The starting design is a nanobody of 120 residues, and the models find no reliable way for it to sit on its target, a T9SS type A sorting domain-containing protein from Bacteroides nordii. The structures here are computed, so every effect on binding is a prediction drawn from them.

The target, possibly one domain of the protein: MNENEEPQNEESWNDKLSRNKVNIYPNPVRTELVVSISELPEPGYGQLIMFDMEGQQMYKGDVTTTYTIVQMESFETGVYIMKLMFGEQQSIWKIIKK

The starting nanobody: QVQLVESGGGLVQPGGSLRLSCAASGFTISNYEMSWVRQAPGEGFEWVSSIYSDGRTTDGDSAKGRFTTSRDDAKNTLYLQMSNLQPEDTGVYYCATDETLRKGQYRLSWGQGTQVTVSS

Predicted structure:
Amino acid sequence: MNENEEPQNEESWNDKLSRNKVNIYPNPVRTELVVSISELPEPGYGQLIMFDMEGQQMYKGDVTTTYTIVQMESFETGVYIMKLMFGEQQSIWKIIKK
Amino acid sequence: QVQLVESGGGLVQPGGSLRLSCAASGFTISNYEMSWVRQAPGEGFEWVSSIYSDGRTTDGDSAKGRFTTSRDDAKNTLYLQMSNLQPEDTGVYYCATDETLRKGQYRLSWGQGTQVTVSS
Repeated sequence: MNENEEPQNEESWNDKLSRNKVNIYPNPVRTELVVSISELPEPGYGQLIMFDMEGQQMYKGDVTTTYTIVQMESFETGVYIMKLMFGEQQSIWKIIKK
Repeated sequence: QVQLVESGGGLVQPGGSLRLSCAASGFTISNYEMSWVRQAPGEGFEWVSSIYSDGRTTDGDSAKGRFTTSRDDAKNTLYLQMSNLQPEDTGVYYCATDETLRKGQYRLSWGQGTQVTVSS
């Protein structure tokens, strides 16, 4: 692919050689958050859990396809922590609701 | 491989003190915002404090006046000094880093946590 158009941010940590790319949009989000995972890690299914900054679980659902939609219209404006879990692998993301 | 390892937790009596450590490997913490978060039994994650690369800190309501966050970039280690601990401070404490991969993509990395138990 075209290396000359690469963004300034380099993924230098655990994603450098991974085929499991996570894309989360829109962020900030008003109504629907899309969580796109280009290839699901083993075992091929997982969970998505979202917490508010006071620790209340706001969403929990299974991730069984490459696209998961979280309805967030009713969430209060603020910052949320989203946890993706597949087997023993996890990643954690900051979500901004406006 | 990015790894964060928390340590220093334990059992203390109310009013006691603990110093938590977070050793980082696989990246250099010097250019990153680092945070402490905690999880009480049966609850979600609560933000405790953050420290920026320039050493400024921001504290959550639970930490104000009692906890001090610091960093030692030469040791690639984050610290949380906790004083006047109360039973409501009981929980698992995690250190975390906030990585901006690109606009709108904010990944958090944190470790397995260290248990703090405050009881008489």

Residues are numbered sequentially along each chain, without an antibody numbering scheme. Each mutant is made from the best design so far, the parent, and compared with it.

Could Tyr32Met/Gln105Tyr/Leu108Met cost the binder some of its grip on the target? Yes, the predicted grip loosens. One replacement lies in CDR1 and the others in CDR3, but neither parent nor mutant settles into a dependable pose, so contacts cannot tell us why. The starting design remains the parent.

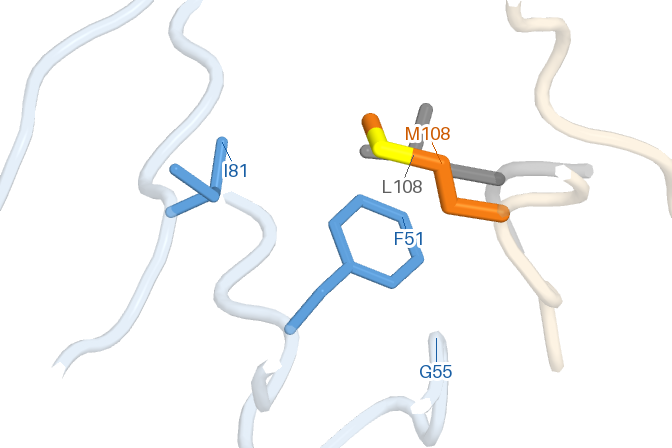
Leu108Met near target Phe51, Gly55 and Ile81, with the old binder laid onto the new pose; in close-ups the old side chain is gray, the new one orange and target residues blue. Throughout, dashed lines are the polar contacts of just the one model drawn; some don't hold up in repeat predictions, and the text doesn't count them.

What would you expect Asp98Trp to do to the strength of binding, if anything? Probably strengthen it, and greatly. With aspartate at this CDR3 position there is no convincing pose, whereas tryptophan rests against the target's strand residues Ile81, Trp93 and Lys94. Its broad ring presumably covers nonpolar surface, including the hydrocarbon stem of the lysine, that a small charged group suits poorly. This mutant becomes the parent.

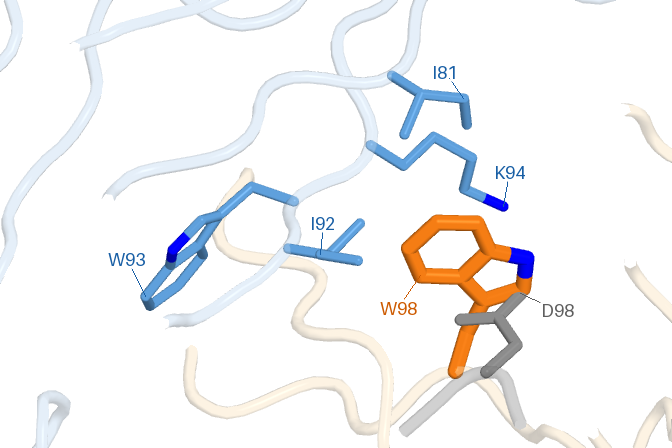
Asp98Trp with target Ile81, Ile92, Trp93 and Lys94.

Would Arg102Glu hurt how this binder sticks to the target? No, the models suggest no real effect. The CDR3 arginine hydrogen-bonds to the backbone of target Val22, while glutamate forms a salt bridge with target Lys21 instead. The pose shifts, and binder Val2 leaves target Trp13. One polar link seems to substitute for another, and the parent stays.

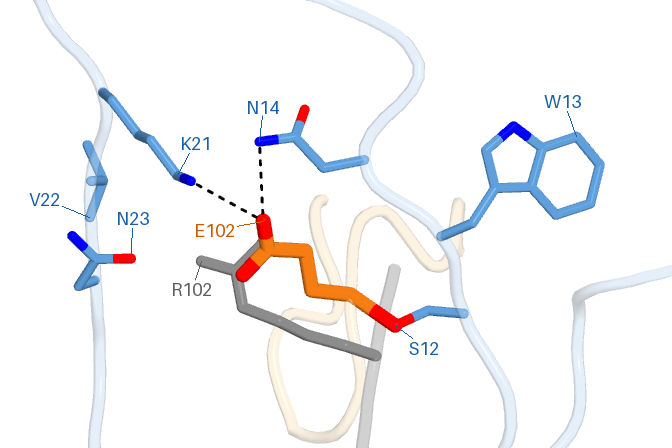
Arg102Glu with target Lys21, Val22 and Asn23.

Does Arg107Leu weaken binding? No, predicted binding looks about the same. Arginine at this CDR3 position lies against target Trp93; leucine keeps that contact and adds Ser18 as the pose moves. A nonpolar side chain can apparently do the job without the charge, but with no clear gain it is not kept.

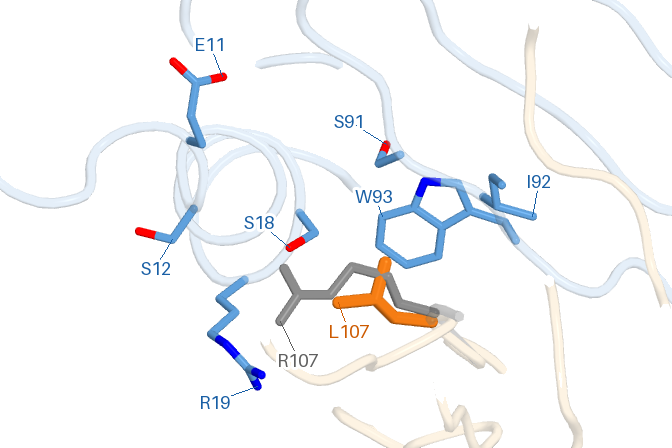
Arg107Leu with target Ser18, Arg19 and Trp93.

How will Tyr32Asn/Thr100Ile/Arg102Gly affect complex formation? It is predicted to be essentially unaffected. Binder Tyr32 gives up its contact with target Asn4, Thr100 its hydrogen bond to Asn2, and Arg102 its bond to the Val22 backbone, and none of the new residues finds a lasting partner. Binder Gln105 also leaves target Ile24. However, binder Glu33 gains a salt bridge with target Lys94, which may offset those losses. The parent is unchanged.

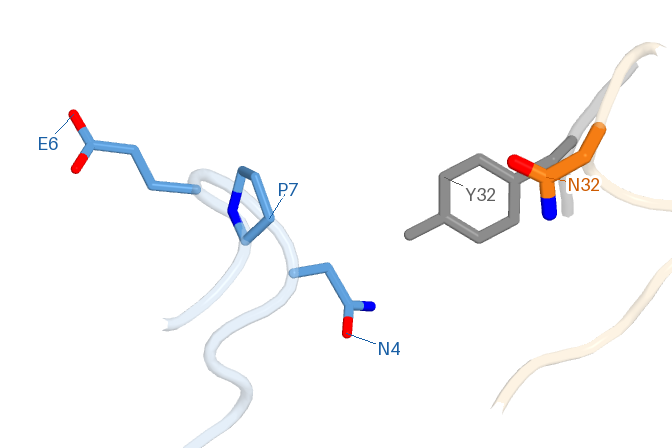
Tyr32Asn with target Asn4, Glu6 and Pro7.

How would you rate Tyr106Asn/Leu108Ile/Ser109Thr, all in CDR3? Very harmful, most likely. In the parent, Tyr106 and Leu108 pair their backbones with target Lys94 and Ile92, as neighbouring strands do in a sheet, and lean their side chains on those same residues. Binder Ser109 touches target Trp13. The mutant has no reliable pose, perhaps because that pairing is disturbed, though we cannot single out one replacement. It is discarded.

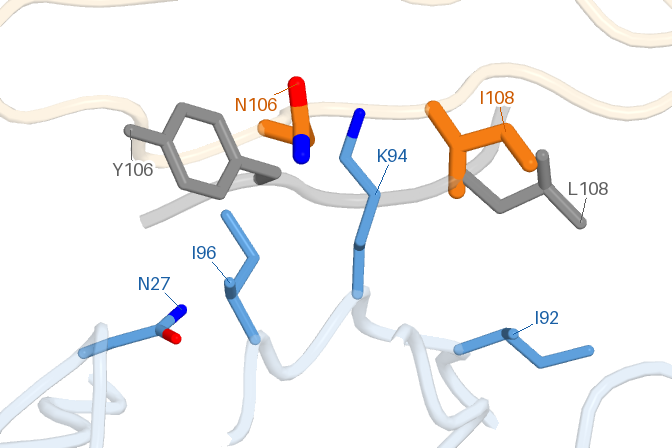
Tyr106Asn and Leu108Ile laid onto the parent's pose, with target Asn27, Ile92, Lys94 and Ile96.

Could Thr100Arg/Tyr106Arg/Leu108Phe loosen the binder's hold? Yes, the predicted hold loosens sharply. The models can no longer place the binder, so neither Thr100's hydrogen bond to target Asn2 nor the strand pairing can be traced. Arginine at 106 would bring positive charge beside target Lys94, and phenylalanine might crowd Ile92, but these remain guesses. We keep the parent.

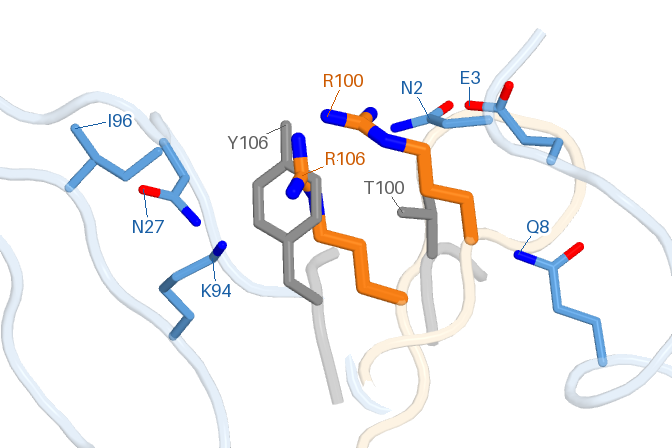
Tyr106Arg and Thr100Arg laid onto the parent's pose, with target Asn2, Glu3, Asn27 and Lys94.

What would you expect from Tyr32Lys/Trp98Asp/Glu99Asp? Probably far weaker binding. In the parent, Tyr32 touches target Asn4, Glu99 touches Pro7, and Trp98 covers Ile81, Trp93 and Lys94; the mutant finds no dependable seat. Undoing the tryptophan is the natural suspect, given what it achieved alone, although the other replacements may contribute. None is carried forward.

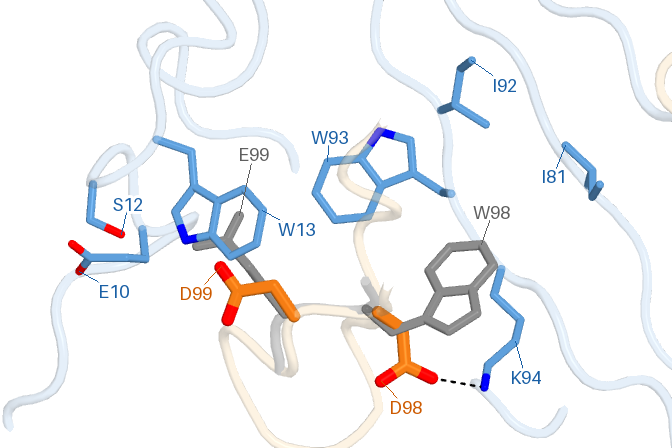
Trp98Asp and Glu99Asp with target Trp13, Ile81, Trp93 and Lys94.

Would Arg102Gly by itself hurt how the binder sticks? Yes, it is predicted to hurt. Glycine has no side chain with which to reach the backbone of target Val22. Elsewhere, binder Val2 and Ser109 lose target Trp13, and Gln105 loses Ile24. The earlier mutants at 102 that held level each gained a salt bridge, so the trouble may be losing this link with nothing in return. Arginine stays.

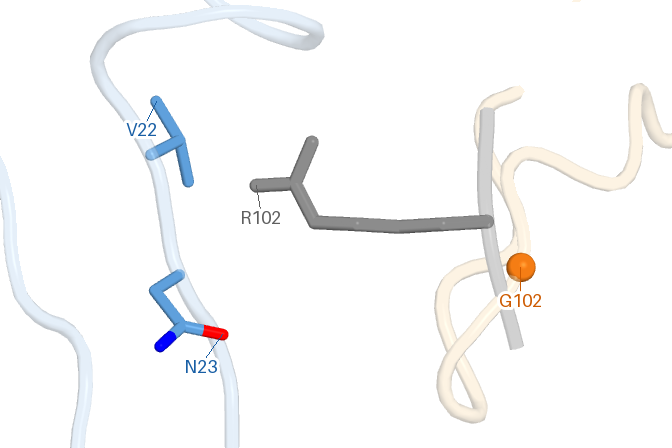
Arg102Gly with target Val22 and Asn23.

Does Arg107Val weaken binding? No, it looks unaffected in the models. Valine preserves the arginine's contact with target Trp93 and also meets Arg19, to which binder Ser109 now forms a hydrogen bond. As with leucine, covering Trp93 seems to be enough here, and the added contacts bring no evident advantage. The parent stands.

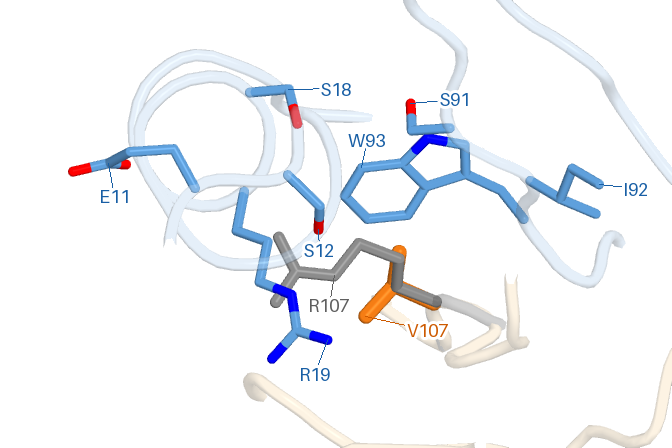
Arg107Val with target Ser18, Arg19 and Trp93.

What do you predict for complex formation with Thr97Ile/Tyr106Leu/Leu108Arg? It is predicted to be strongly disfavoured. The parent's Thr97 rests on target Trp13, while Tyr106 and Leu108 run alongside Lys94 and Ile92; after these CDR3 replacements no trustworthy pose remains. Losing the aromatic ring, or putting a charge against nonpolar Ile92, could each be responsible. The mutant is set aside.

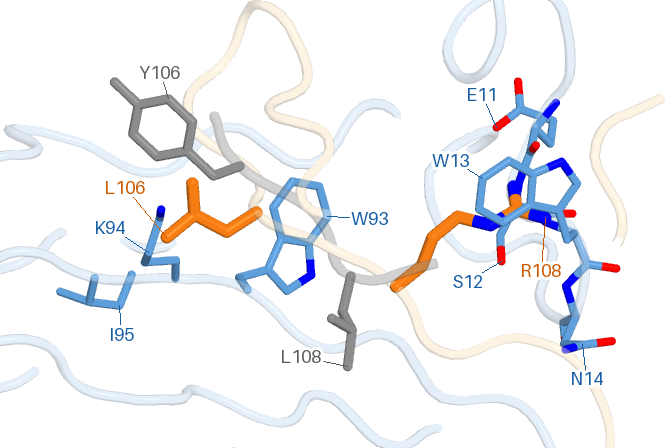
Tyr106Leu and Leu108Arg laid onto the parent's pose, with target Trp13, Trp93, Lys94 and Ile95.

How does Trp98Asp/Arg102Gly/Gln105Asn rate as a modification? Severely harmful, most likely. It removes the tryptophan ring and the arginine that reaches target Val22. It also shortens Gln105, which in the parent hydrogen-bonds to target Asn23 and the backbone of Ile24, and lies against Ile24. The pose becomes uncertain. Since the first two replacements are already suspect, we learn little about asparagine at 105, and the parent stays.

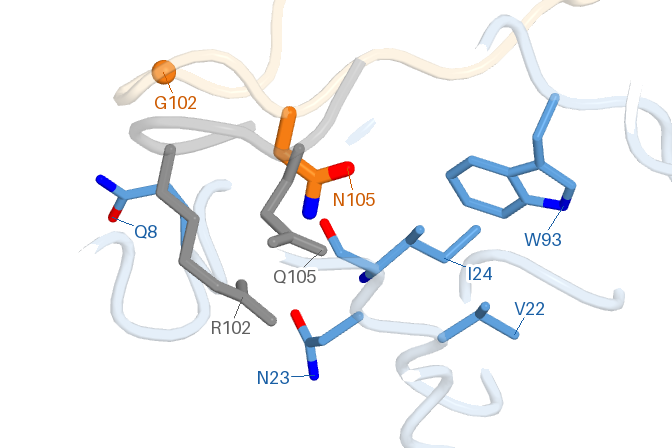
Gln105Asn and Arg102Gly with target Val22, Asn23 and Ile24.

Could Tyr32Asn/Thr58Tyr/Lys103Pro cost the binder some grip? No, the predicted grip tightens. Position 32 loses its contact with target Asn4, while 58 in CDR2 and 103 in CDR3 have no persistent target contact before or after. The pose shifts, but these contacts do not explain the gain. Proline restricts the backbone and might steady the loop, although no mutant tests it alone. All three replacements pass into the new parent.

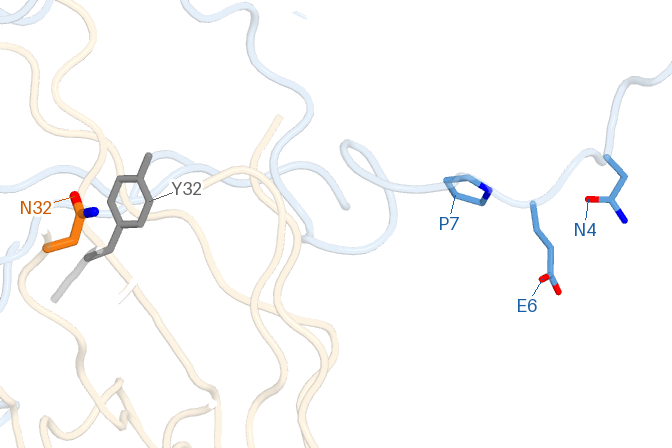
Tyr32Asn with target Asn4, Glu6 and Pro7.

What should Arg102Gly/Gly104Lys/Tyr106Leu do to binding strength? Probably weaken it a great deal. In this parent, Arg102 hydrogen-bonds to the backbones of target Arg19 and Val22, the backbone of Gly104 bonds to Asn27, and Tyr106 still pairs with Lys94. The mutant cannot be placed reliably. Besides the loss of two contacting side chains, lysine may resist a backbone shape that glycine allows. We keep the parent.

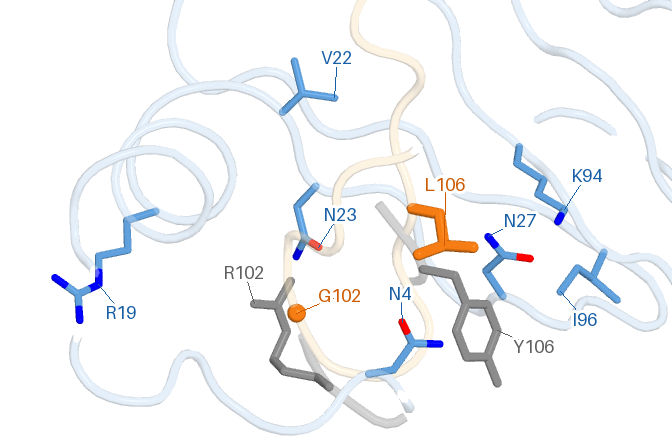
Tyr106Leu and Arg102Gly with target Arg19, Val22, Asn27 and Lys94.

Would Tyr106Arg alone hurt how the binder sticks? Yes, it is predicted to hurt badly. Tyrosine both pairs its backbone with target Lys94 and lies against that residue, and with arginine no dependable pose survives. Arginine has the same backbone groups, so the side chain evidently matters. Charge repulsion may contribute, but mutants with neutral residues here also lose their pose, suggesting that the ring supports the pairing. Tyrosine stays.

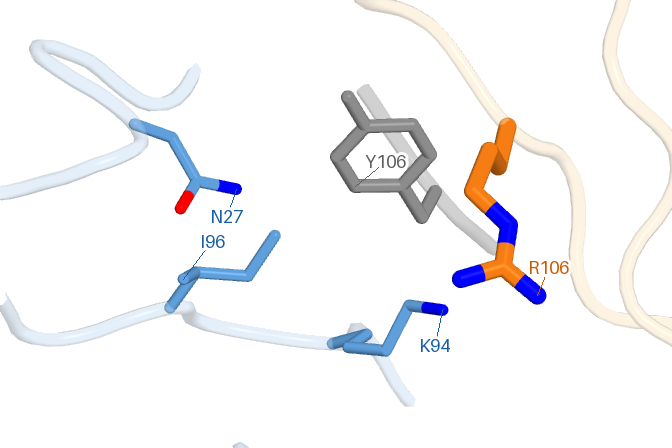
Tyr106Arg laid onto the parent's pose, with target Asn27, Lys94 and Ile96.

Does Tyr106Ser/Arg107Asn/Leu108Ile weaken binding? Yes, greatly, according to the models. The replacements span the whole stretch that pairs with target Lys94 and Ile92. In this parent, Arg107 touches Trp93 and forms a salt bridge with target Asp15, though it also sits near the like charge of Arg19. The mutant has no settled pose. Losing Tyr106 may be sufficient, so the other replacements cannot be judged separately, and none is kept.

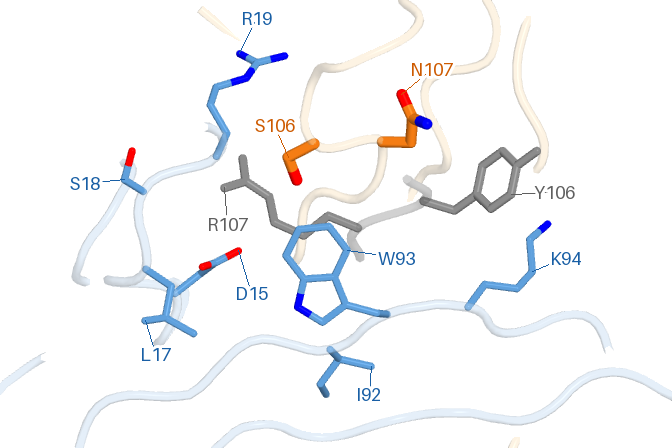
Arg107Asn and Tyr106Ser laid onto the parent's pose, with target Asp15, Arg19, Trp93 and Lys94.

The best design overall therefore carries Tyr32Asn/Thr58Tyr/Asp98Trp/Lys103Pro. It is predicted to bind far better than the starting design, and its interface is modelled with moderate confidence.

Its sequence: QVQLVESGGGLVQPGGSLRLSCAASGFTISNNEMSWVRQAPGEGFEWVSSIYSDGRTYDGDSAKGRFTTSRDDAKNTLYLQMSNLQPEDTGVYYCATWETLRPGQYRLSWGQGTQVTVSS

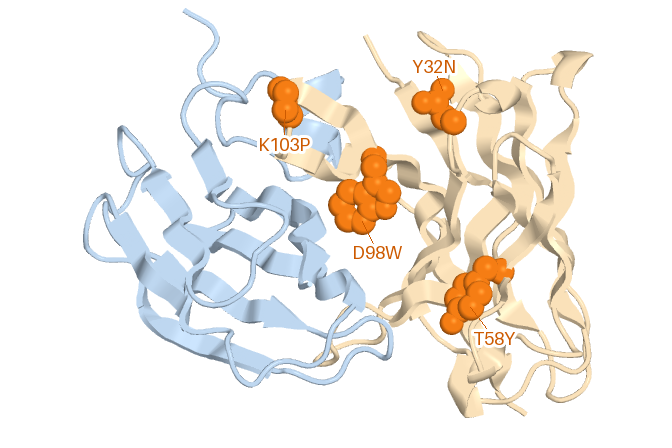
The final complex, with the target pale blue, the binder pale orange and side chains that differ from the start as orange spheres.

So what does this target want from a binder? The predictions favor a CDR3 that runs beside the target strand from Ile92 to Lys94. The best-supported side chains are both aromatic: tryptophan at binder position 98, covering target Ile81, Ile92, Trp93 and Lys94, and tyrosine at 106, against Lys94. Nonpolar Leu108 continues the pairing at Ile92, though it is never replaced alone. Position 102 appears to prefer a long polar side chain, arginine or glutamate, that reaches the target. Position 107 accepts arginine, leucine or valine against Trp93, at least in the earlier parent.

Around this core, binder Leu101 meets target Arg19 and Trp93, Gly104 bonds to Asn27, and Gln105 holds Ile24. The framework adds aromatic contacts that no mutant tests: Phe45 on target Lys83 and Ile92, Trp47 on Met53 and Ile81, and Trp110 on Trp13, Asn14, Gln90 and Ile92. The predictions argue against aspartate at 98, giving up the tyrosine at 106, and stripping 102 to glycine without a compensating contact.